Mutating an antibody Fv against a DUF2171 domain-containing protein

The target is a DUF2171 domain-containing protein: MTQTSQIREHMEVKGSDGGHVGRVDHVLGNEIELAKMDIAGGFKHHLIPLSWVDHVDEHVHLNVSKDDAKAQWREKH

The starting Fv, with its heavy chain (HC) and light chain (LC) each numbered sequentially: VH: QVQLVQSGAEVKKPGASVKVSCKASGYDLTYDAVHWVRQAPGQGLEWMGRILLRTGYTKYAPRLQDRVTMTRDTSTSTVYMELSSLRSEDTAVYYCARTDPTGIPAYWGQGTTVTVSS VL: DVVMTQSPLSLPVTLGQPASISCKSSQSLQYSKGRYNLHWFQQRPGQSPRRLIYKASNRDSGVPDRFSGSGSGTDFTLKISRVEAEDVGVYYCMQYLTSPATFGQGTRLEIK

Computed backbone of the complex, before any changes:
């Protein structure tokens, strides 16, 4: 997919409100794995669906707010 | 094809509560939100809040947050909006509206008329 | 709360002529460079709202191409290039950049 090919490691992921959600670690299947560095993440990688991606420029921009993303993201164990 | 079917019209007295249901059919993937929007007779649209389907996490309009509760039952694909301590100004048509991948409400229920009268 | 102000509130239009509806927000709706959290809904008499335009300028599926959205920052416009009888109804702008989501007061379009 064209949009997926634009997503690169270390890109910032922003919610629909511009809030910081995390940084890209990997793109895995239909999900983005976020790096562990977010304090709210408890030293775990989190997974968000590619379907949340609204557009990609220098950042990955989501269709959900920062808070909604964090309320719904999954932990990688 | 997403369809939202709401429960039927209700007549309530001041001080009572009402619980409106909104059943979704079509696809059941879990990252959508359901918004509730009401419209008093002859008036515009007022946002009441929304519930995230995956987690049940809610946000409410500040004016209503003490009186509104939104819940979901994932086994029946149904969301509920309950409004307590009803007043005559709560008389309105209540709509549920489900988001699509844009993150913006796209699919609207038919509306549920709630009349509050003494 | 972000205040959304529509003008005009009542819009009589001759069939076949263009119509233009303004929506102004009390703060910027920009969420990314050149991208705005401003949406347009149509409510025909006796019906539920229907999404027309999302994110300022994206026409929804099944919406005729005579509808277009434009604008930036705080000032947005919905245009109908040639009004048809089926376009009668009330048009609302909406934002959900910040909670709570807010709507404009509505613009009632009617054929004169």
């Amino acid at each position: 997919m064209t949009q997926t090919s634009q997503i690169r490691e270390h890109m910032e992921v922003k919610g629909s409100d511009g809030g910081h959600v995390g940084r890209v670690d990997h793109v895995l299947g239909n999900e983005i794995e976020l790096a562990k560095m977010d304090i709210a993440g408890g030293f775990k990688h989190h997974l968000i669906p590619l379907s949340w991606v609204d557009h990609v420029d220098e950042h990955v921009h989501l269709n959900v707010s920062k808070d909604d993303a964090k309320a719904q993201w999954r932990e990688k164990h | 094809q997403v369809q939202l079917v709401q429960s039927g019209a209700e007549v309530k007295k001041p001080g009572a509560s009402v619980k409106v249901s909104c059943k979704a059919s079509g696809y059941d993937l879990t990252y959508d939100a359901v918004h509730w929007v009401r419209q008093a007779p002859g008036q515009g649209l007022e946002w009441m809040g929304r519930i995230l389907l995956r987690t049940g996490y809610t946000k409410y309009a500040p004016r209503l947050q003490d009186r509104v509760t939104m819940t979901r039952d994932t086994s029946t694909s149904t969301v509920y909006m309950e409004l307590s301590s009803l007043r005559s100004e709560d008389t309105a048509v209540y709509y549920c509206a489900r988001t699509d991948p844009t993150g913006i409400p796209a699919y609207w229920g038919q509306g549920t008329t709630v009349t509050v009268s003494s | 709360d972000v205040v959304m102000t529509q003008s005009p509130l009542s819009l009589p239009v001759t069939l076949g002529q263009p119509a233009s509806i303004s929506c102004k927000s009390s703060q910027s709706l920009q969420y990314s460079k050149g991208r705005y959290n401003l949406h347009w809904f149509q409510q025909r008499p006796g019906q539920s709202p229907r999404r027309l335009i999302y994110k300022a300028s994206n026409r929804d599926s099944g919406v005729p191409d005579r509808f277009s959205g434009s604008g930036s920052g705080t000032d947005f416009t919905l245009k109908i290039s040639r009004v048809e009888a089926e376009d009668v109804g009330v048009y609302y702008c909406m934002q959900y950049l910040t909670s709570p989501a807010t709507f404009g007061q509505g613009t009632r379009l009617e054929i004169k």

All structures and outcomes here are computed predictions of the interface, not measurements.

1. Problem: What does HC Arg54Asn do to the starting design? Solution: Predicted affinity is lower. In CDR-H2, Arg54 hydrogen-bonds to the backbone of target Gln72 and lies against target Arg74, despite their like charges. The mutant cannot be placed reliably, but asparagine may be too short to reach that backbone.

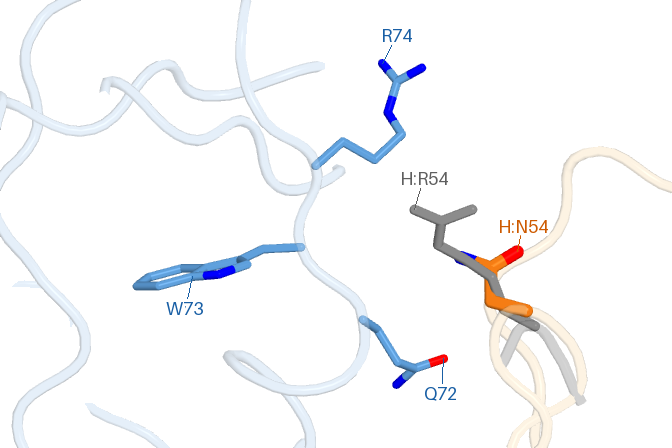
HC Arg54Asn, with the old side chain gray, the new one orange, and target Gln72, Trp73 and Arg74 blue. Here and below, any dashes link polar atoms that lie close in one sampled model; the description keeps to bonds found in a majority of the models.

2. Problem: How does HC Arg54Gln + Tyr57Asp + Pro101Gly fare? Solution: The calculation disfavors it. Originally, Arg54 bonds to target Gln72, Tyr57 rests on target Ala71, and the backbone of Pro101 in CDR-H3 bonds to target Asn63. Lost packing or a looser loop could be responsible, but the new geometry is uncertain and the mutations cannot be separated.

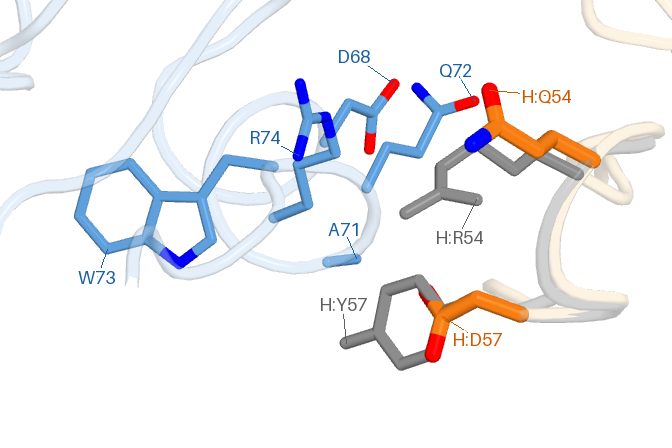
HC Arg54Gln + Tyr57Asp near target Asp68, Ala71, Gln72 and Arg74.

3. Problem: What about HC Leu52His + LC Arg35Lys + LC Lys55Asn? Solution: Predicted binding is reduced. In the incumbent, HC Leu52 leans on target Asp68 and Gln72, LC Arg35 hydrogen-bonds to target His55, and LC Lys55 engages target Asp54 and Asn63. No dependable structure emerges, though giving up the salt bridge to Asp54 is one plausible cost.

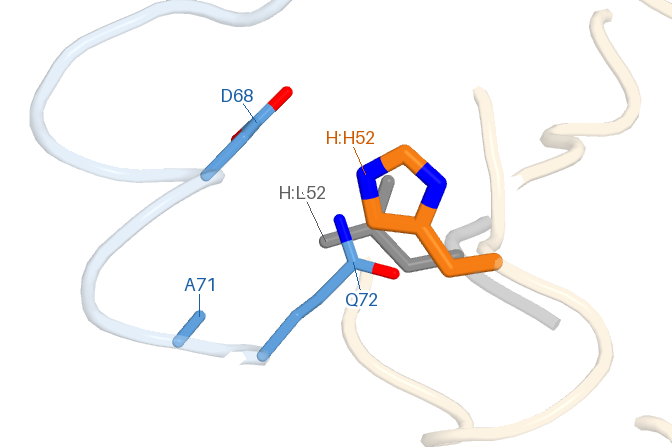
HC Leu52His overlaid on the incumbent's pose, with target Asp68, Ala71 and Gln72.

4. Problem: How does CDR-H3 respond to HC Gly103Leu? Solution: The mutation is predicted to be harmful. Glycine only grazes target Asn63, and where leucine would sit is unresolved. A branched, greasy side chain may be a poor partner for that polar amide.

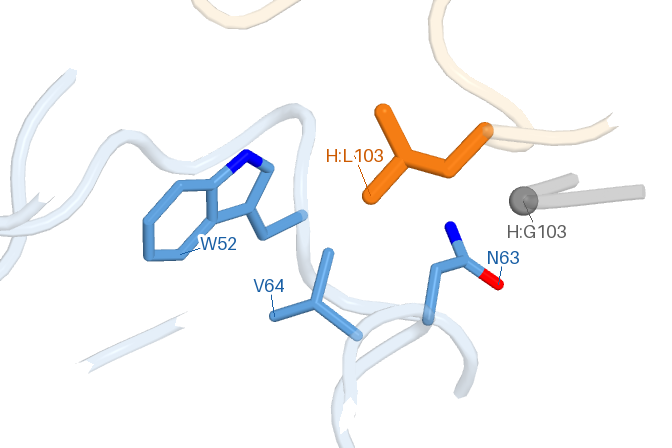
HC Gly103Leu beside target Trp52, Asn63 and Val64.

5. Problem: What happens next door, with HC Thr102Asn? Solution: This candidate is disfavored by the calculation. Threonine makes only glancing contact with target Asn63, and the mutant has no trustworthy placement, so the contacts do not explain the result.

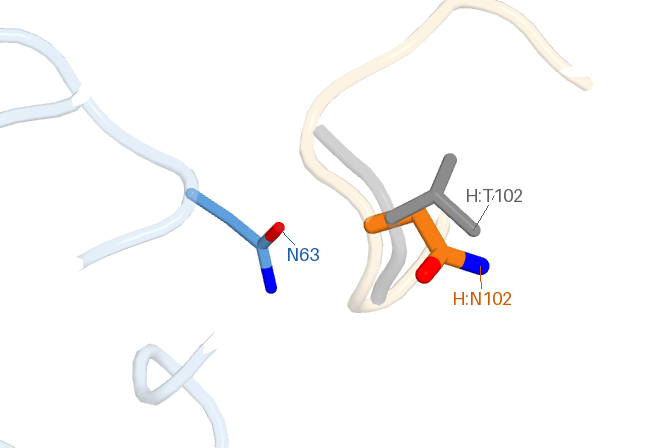
HC Thr102Asn next to target Asn63.

6. Problem: What is the effect of HC Arg54Tyr? Solution: Predicted affinity is lower, and the binding geometry is unclear. Like asparagine, tyrosine removes the positive charge near target Arg74 without a net benefit. This suggests that arginine's reach to the target Gln72 backbone matters, and that bulk cannot replace it.

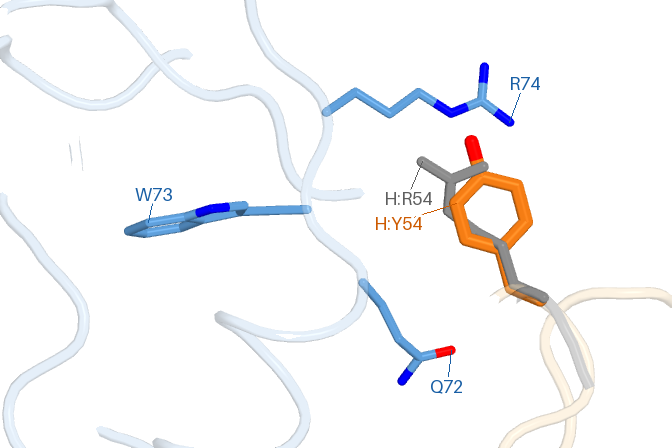
HC Arg54Tyr superimposed on the incumbent's pose, with target Gln72, Trp73 and Arg74.

7. Problem: How does LC Ser32Asp perform in CDR-L1? Solution: It is predicted to be damaging. Serine hydrogen-bonds to target His55 and Asp57. The mutant's contacts cannot be read with confidence, but a carboxylate here would probably be repelled by Asp57.

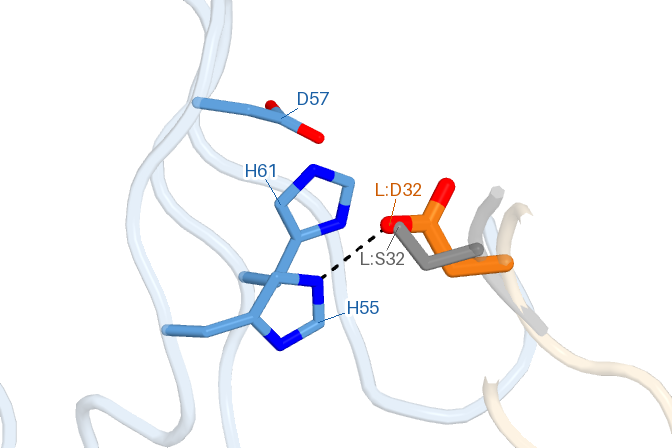
LC Ser32Asp with target His55, Asp57 and His61.

8. Problem: What does HC Leu52Tyr do? Solution: Predicted binding is improved, and this candidate replaces the starting design as incumbent. Tyrosine keeps leucine's packing against target Asp68 and Gln72, reaches target Val64, and hydrogen-bonds to Asp68. A hydroxyl-tipped ring seems to suit this partly polar patch. Nearby, HC Thr55 gains a bond to Gln72 and HC Lys59 moves its salt bridge from target Asp67 to Asp68, while LC Lys55 loses its bond to target Asn63.

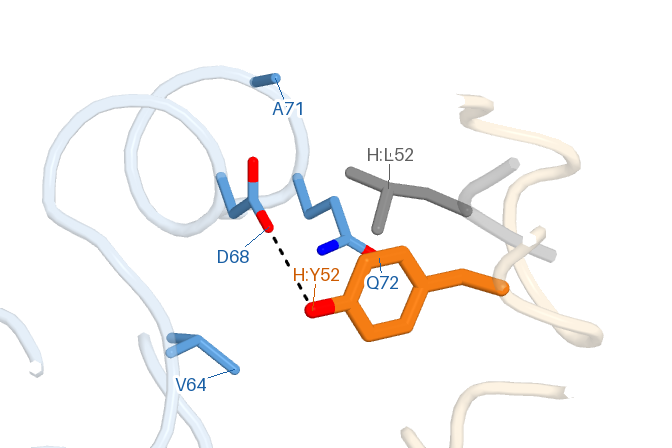
HC Leu52Tyr among target Val64, Asp68, Ala71 and Gln72.

9. Problem: How does HC Gly103Asn compare? Solution: The calculation favors it, so it is carried forward with Tyr52. Where glycine hardly met target Asn63, asparagine rests against it and hydrogen-bonds to its backbone. Leucine is similar in size, so polarity probably makes the difference. LC Lys55 also recovers its bond to Asn63, although HC Thr55 and LC Arg35 lose theirs to target Gln72 and His55, respectively.

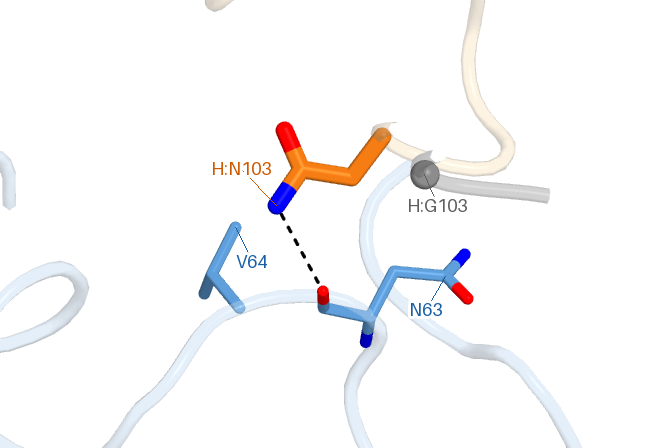
HC Gly103Asn beside target Asn63 and Val64.

10. Problem: What comes of HC Tyr52Arg + HC Arg54His + LC Arg35Gln? Solution: Predicted affinity is far lower. The replaced residues supply a hydrogen bond to target Asp68, another to the target Gln72 backbone, and packing against target His55. Disturbing both chains' footholds may be too much, but without a reliable model or separate tests, no single mutation can be blamed.

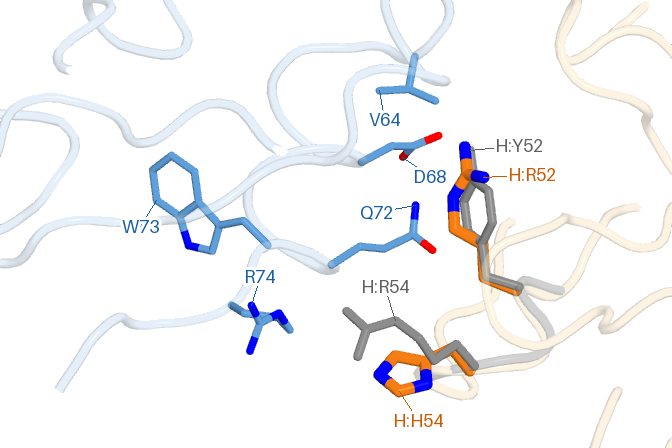
HC Tyr52Arg + Arg54His overlaid on the incumbent's pose, near target Val64, Asp68, Gln72 and Arg74.

11. Problem: How does LC Tyr31Trp fare in CDR-L1? Solution: Predicted binding is essentially unchanged, and the incumbent stays. Tyrosine touches and hydrogen-bonds to target Asp54. Tryptophan gives up that bond but spreads across target Ser16, Asp54, His55 and Leu62, while LC Arg35 gains a salt bridge to Asp54. The gains and the loss appear to cancel.

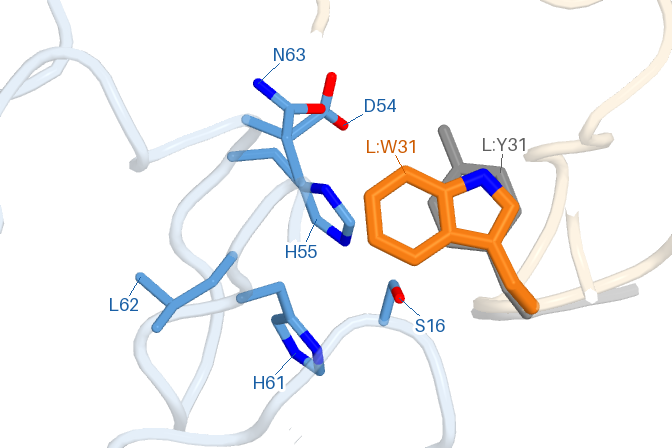
LC Tyr31Trp with target Ser16, Asp54, His55 and Leu62.

12. Problem: What about HC Tyr52Leu + LC Tyr31Trp + LC Asn37Gln? Solution: The combination is predicted to be advantageous and becomes the incumbent. The restored HC Leu52 still contacts target Asp68 and Gln72, minus the hydrogen bond, and LC Trp31 covers the same patch as in the previous candidate. LC Asn37 had no steady contact, whereas the longer glutamine bonds to the backbone of target Ser16. Elsewhere, HC Lys59 regains its salt bridge to target Asp67, and LC Leu97 meets target Asp17. Glutamine's reach may contribute, but it is never tested alone.

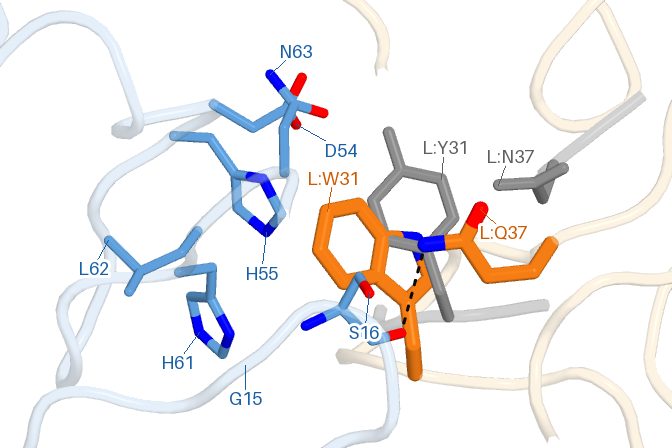
LC Tyr31Trp + Asn37Gln near target Ser16, Asp54, His55 and Leu62.

13. Problem: What is the effect of HC Leu52Asn + Thr102Ser + Asn103Val? Solution: The calculation strongly disfavors it and settles on no clear arrangement. Thr102 only brushes the target, but Leu52 lies against target Asp68 and Gln72, and Asn103 bonds to the target Asn63 backbone. Valine's side chain cannot make that bond, which may account for part of the drop.

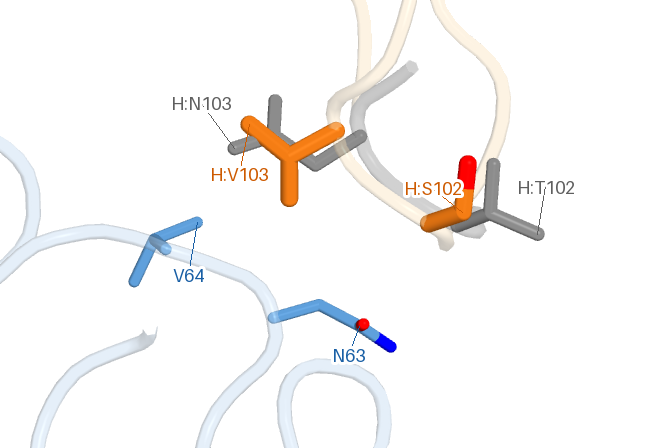
HC Thr102Ser + Asn103Val superimposed on the incumbent's pose, with target Asn63 and Val64.

14. Problem: How does HC Asn103His compare? Solution: Predicted affinity is higher, and histidine is kept. It gives up asparagine's backbone hydrogen bond but lies against both target Asn63 and Val64, while LC Arg35 regains its bond to target His55. The backbone bond thus seems dispensable when a flat ring covers more surface and stays polar.

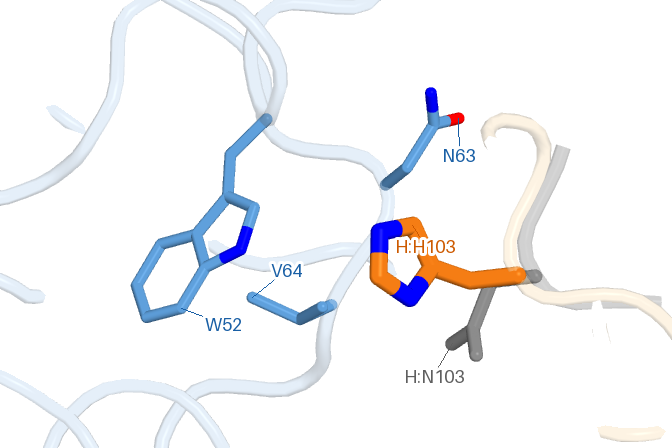
HC Asn103His beside target Trp52, Asn63 and Val64.

15. Problem: What does HC Leu52Gly do? Solution: Predicted binding is sharply reduced. Leucine's packing against target Asp68 and Gln72 gives way to a faint touch on target Ala71. HC Arg54 and LC Ser32 lose their bonds to target Gln72 and His55, while HC Tyr31 picks up target Glu31, Ile48 and Trp73. Such widespread changes suggest that a side chain at HC 52 helps seat the whole Fv.

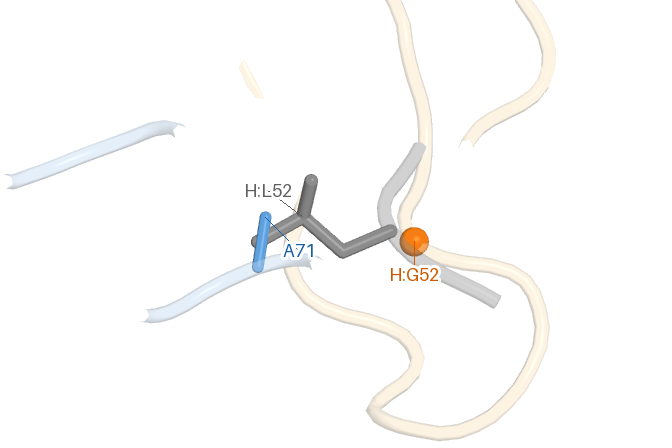
HC Leu52Gly near target Ala71, with the incumbent overlaid on the candidate's pose.

The best design overall is candidate 14, which carries HC Gly103His + LC Tyr31Trp + LC Asn37Gln and has far higher predicted affinity than the start: VH: QVQLVQSGAEVKKPGASVKVSCKASGYDLTYDAVHWVRQAPGQGLEWMGRILLRTGYTKYAPRLQDRVTMTRDTSTSTVYMELSSLRSEDTAVYYCARTDPTHIPAYWGQGTTVTVSS VL: DVVMTQSPLSLPVTLGQPASISCKSSQSLQWSKGRYQLHWFQQRPGQSPRRLIYKASNRDSGVPDRFSGSGSGTDFTLKISRVEAEDVGVYYCMQYLTSPATFGQGTRLEIK

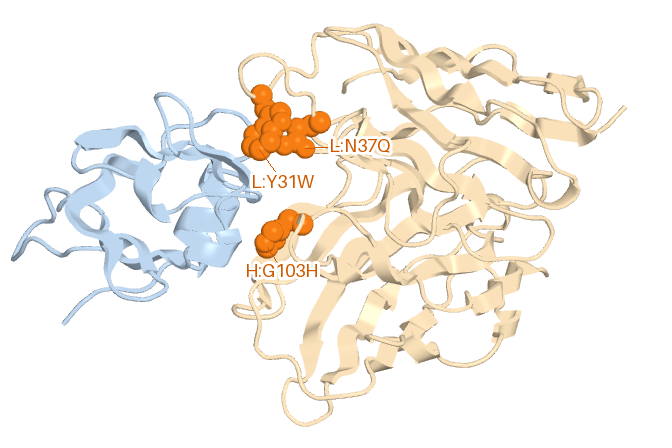
The final complex, with the target pale blue, the binder pale orange, and side chains that differ from the start as orange spheres.

On the heavy chain, the predictions favor a substantial side chain at position 52 against target Asp68 and Gln72. Leucine serves in the final design, although tyrosine is preferred in the only direct comparison. They also favor HC Arg54 for the target Gln72 backbone, and a polar residue at HC 103, preferably histidine, against target Asn63 and Val64. Around these, HC Arg50 and Lys59 pair with target Asp68 and Asp67, and HC Tyr31 covers target Pro49 and Trp52, though none of these three is mutated.

On the light chain, the favored design pairs a broad aromatic at position 31 with a glutamine at 37 that reaches the target Ser16 backbone; tryptophan alone makes little predicted difference. It keeps a small, neutral Ser32 beside target His55, and the positive Arg35 and Lys55 around target Asp54.

The predictions argue against glycine at HC 52, asparagine or tyrosine at HC 54, asparagine at HC 102, leucine at HC 103, and aspartate at LC 32. Overall, they favor meeting this target's aspartates with positive charge and its exposed backbone with hydrogen bonds, supported by close packing.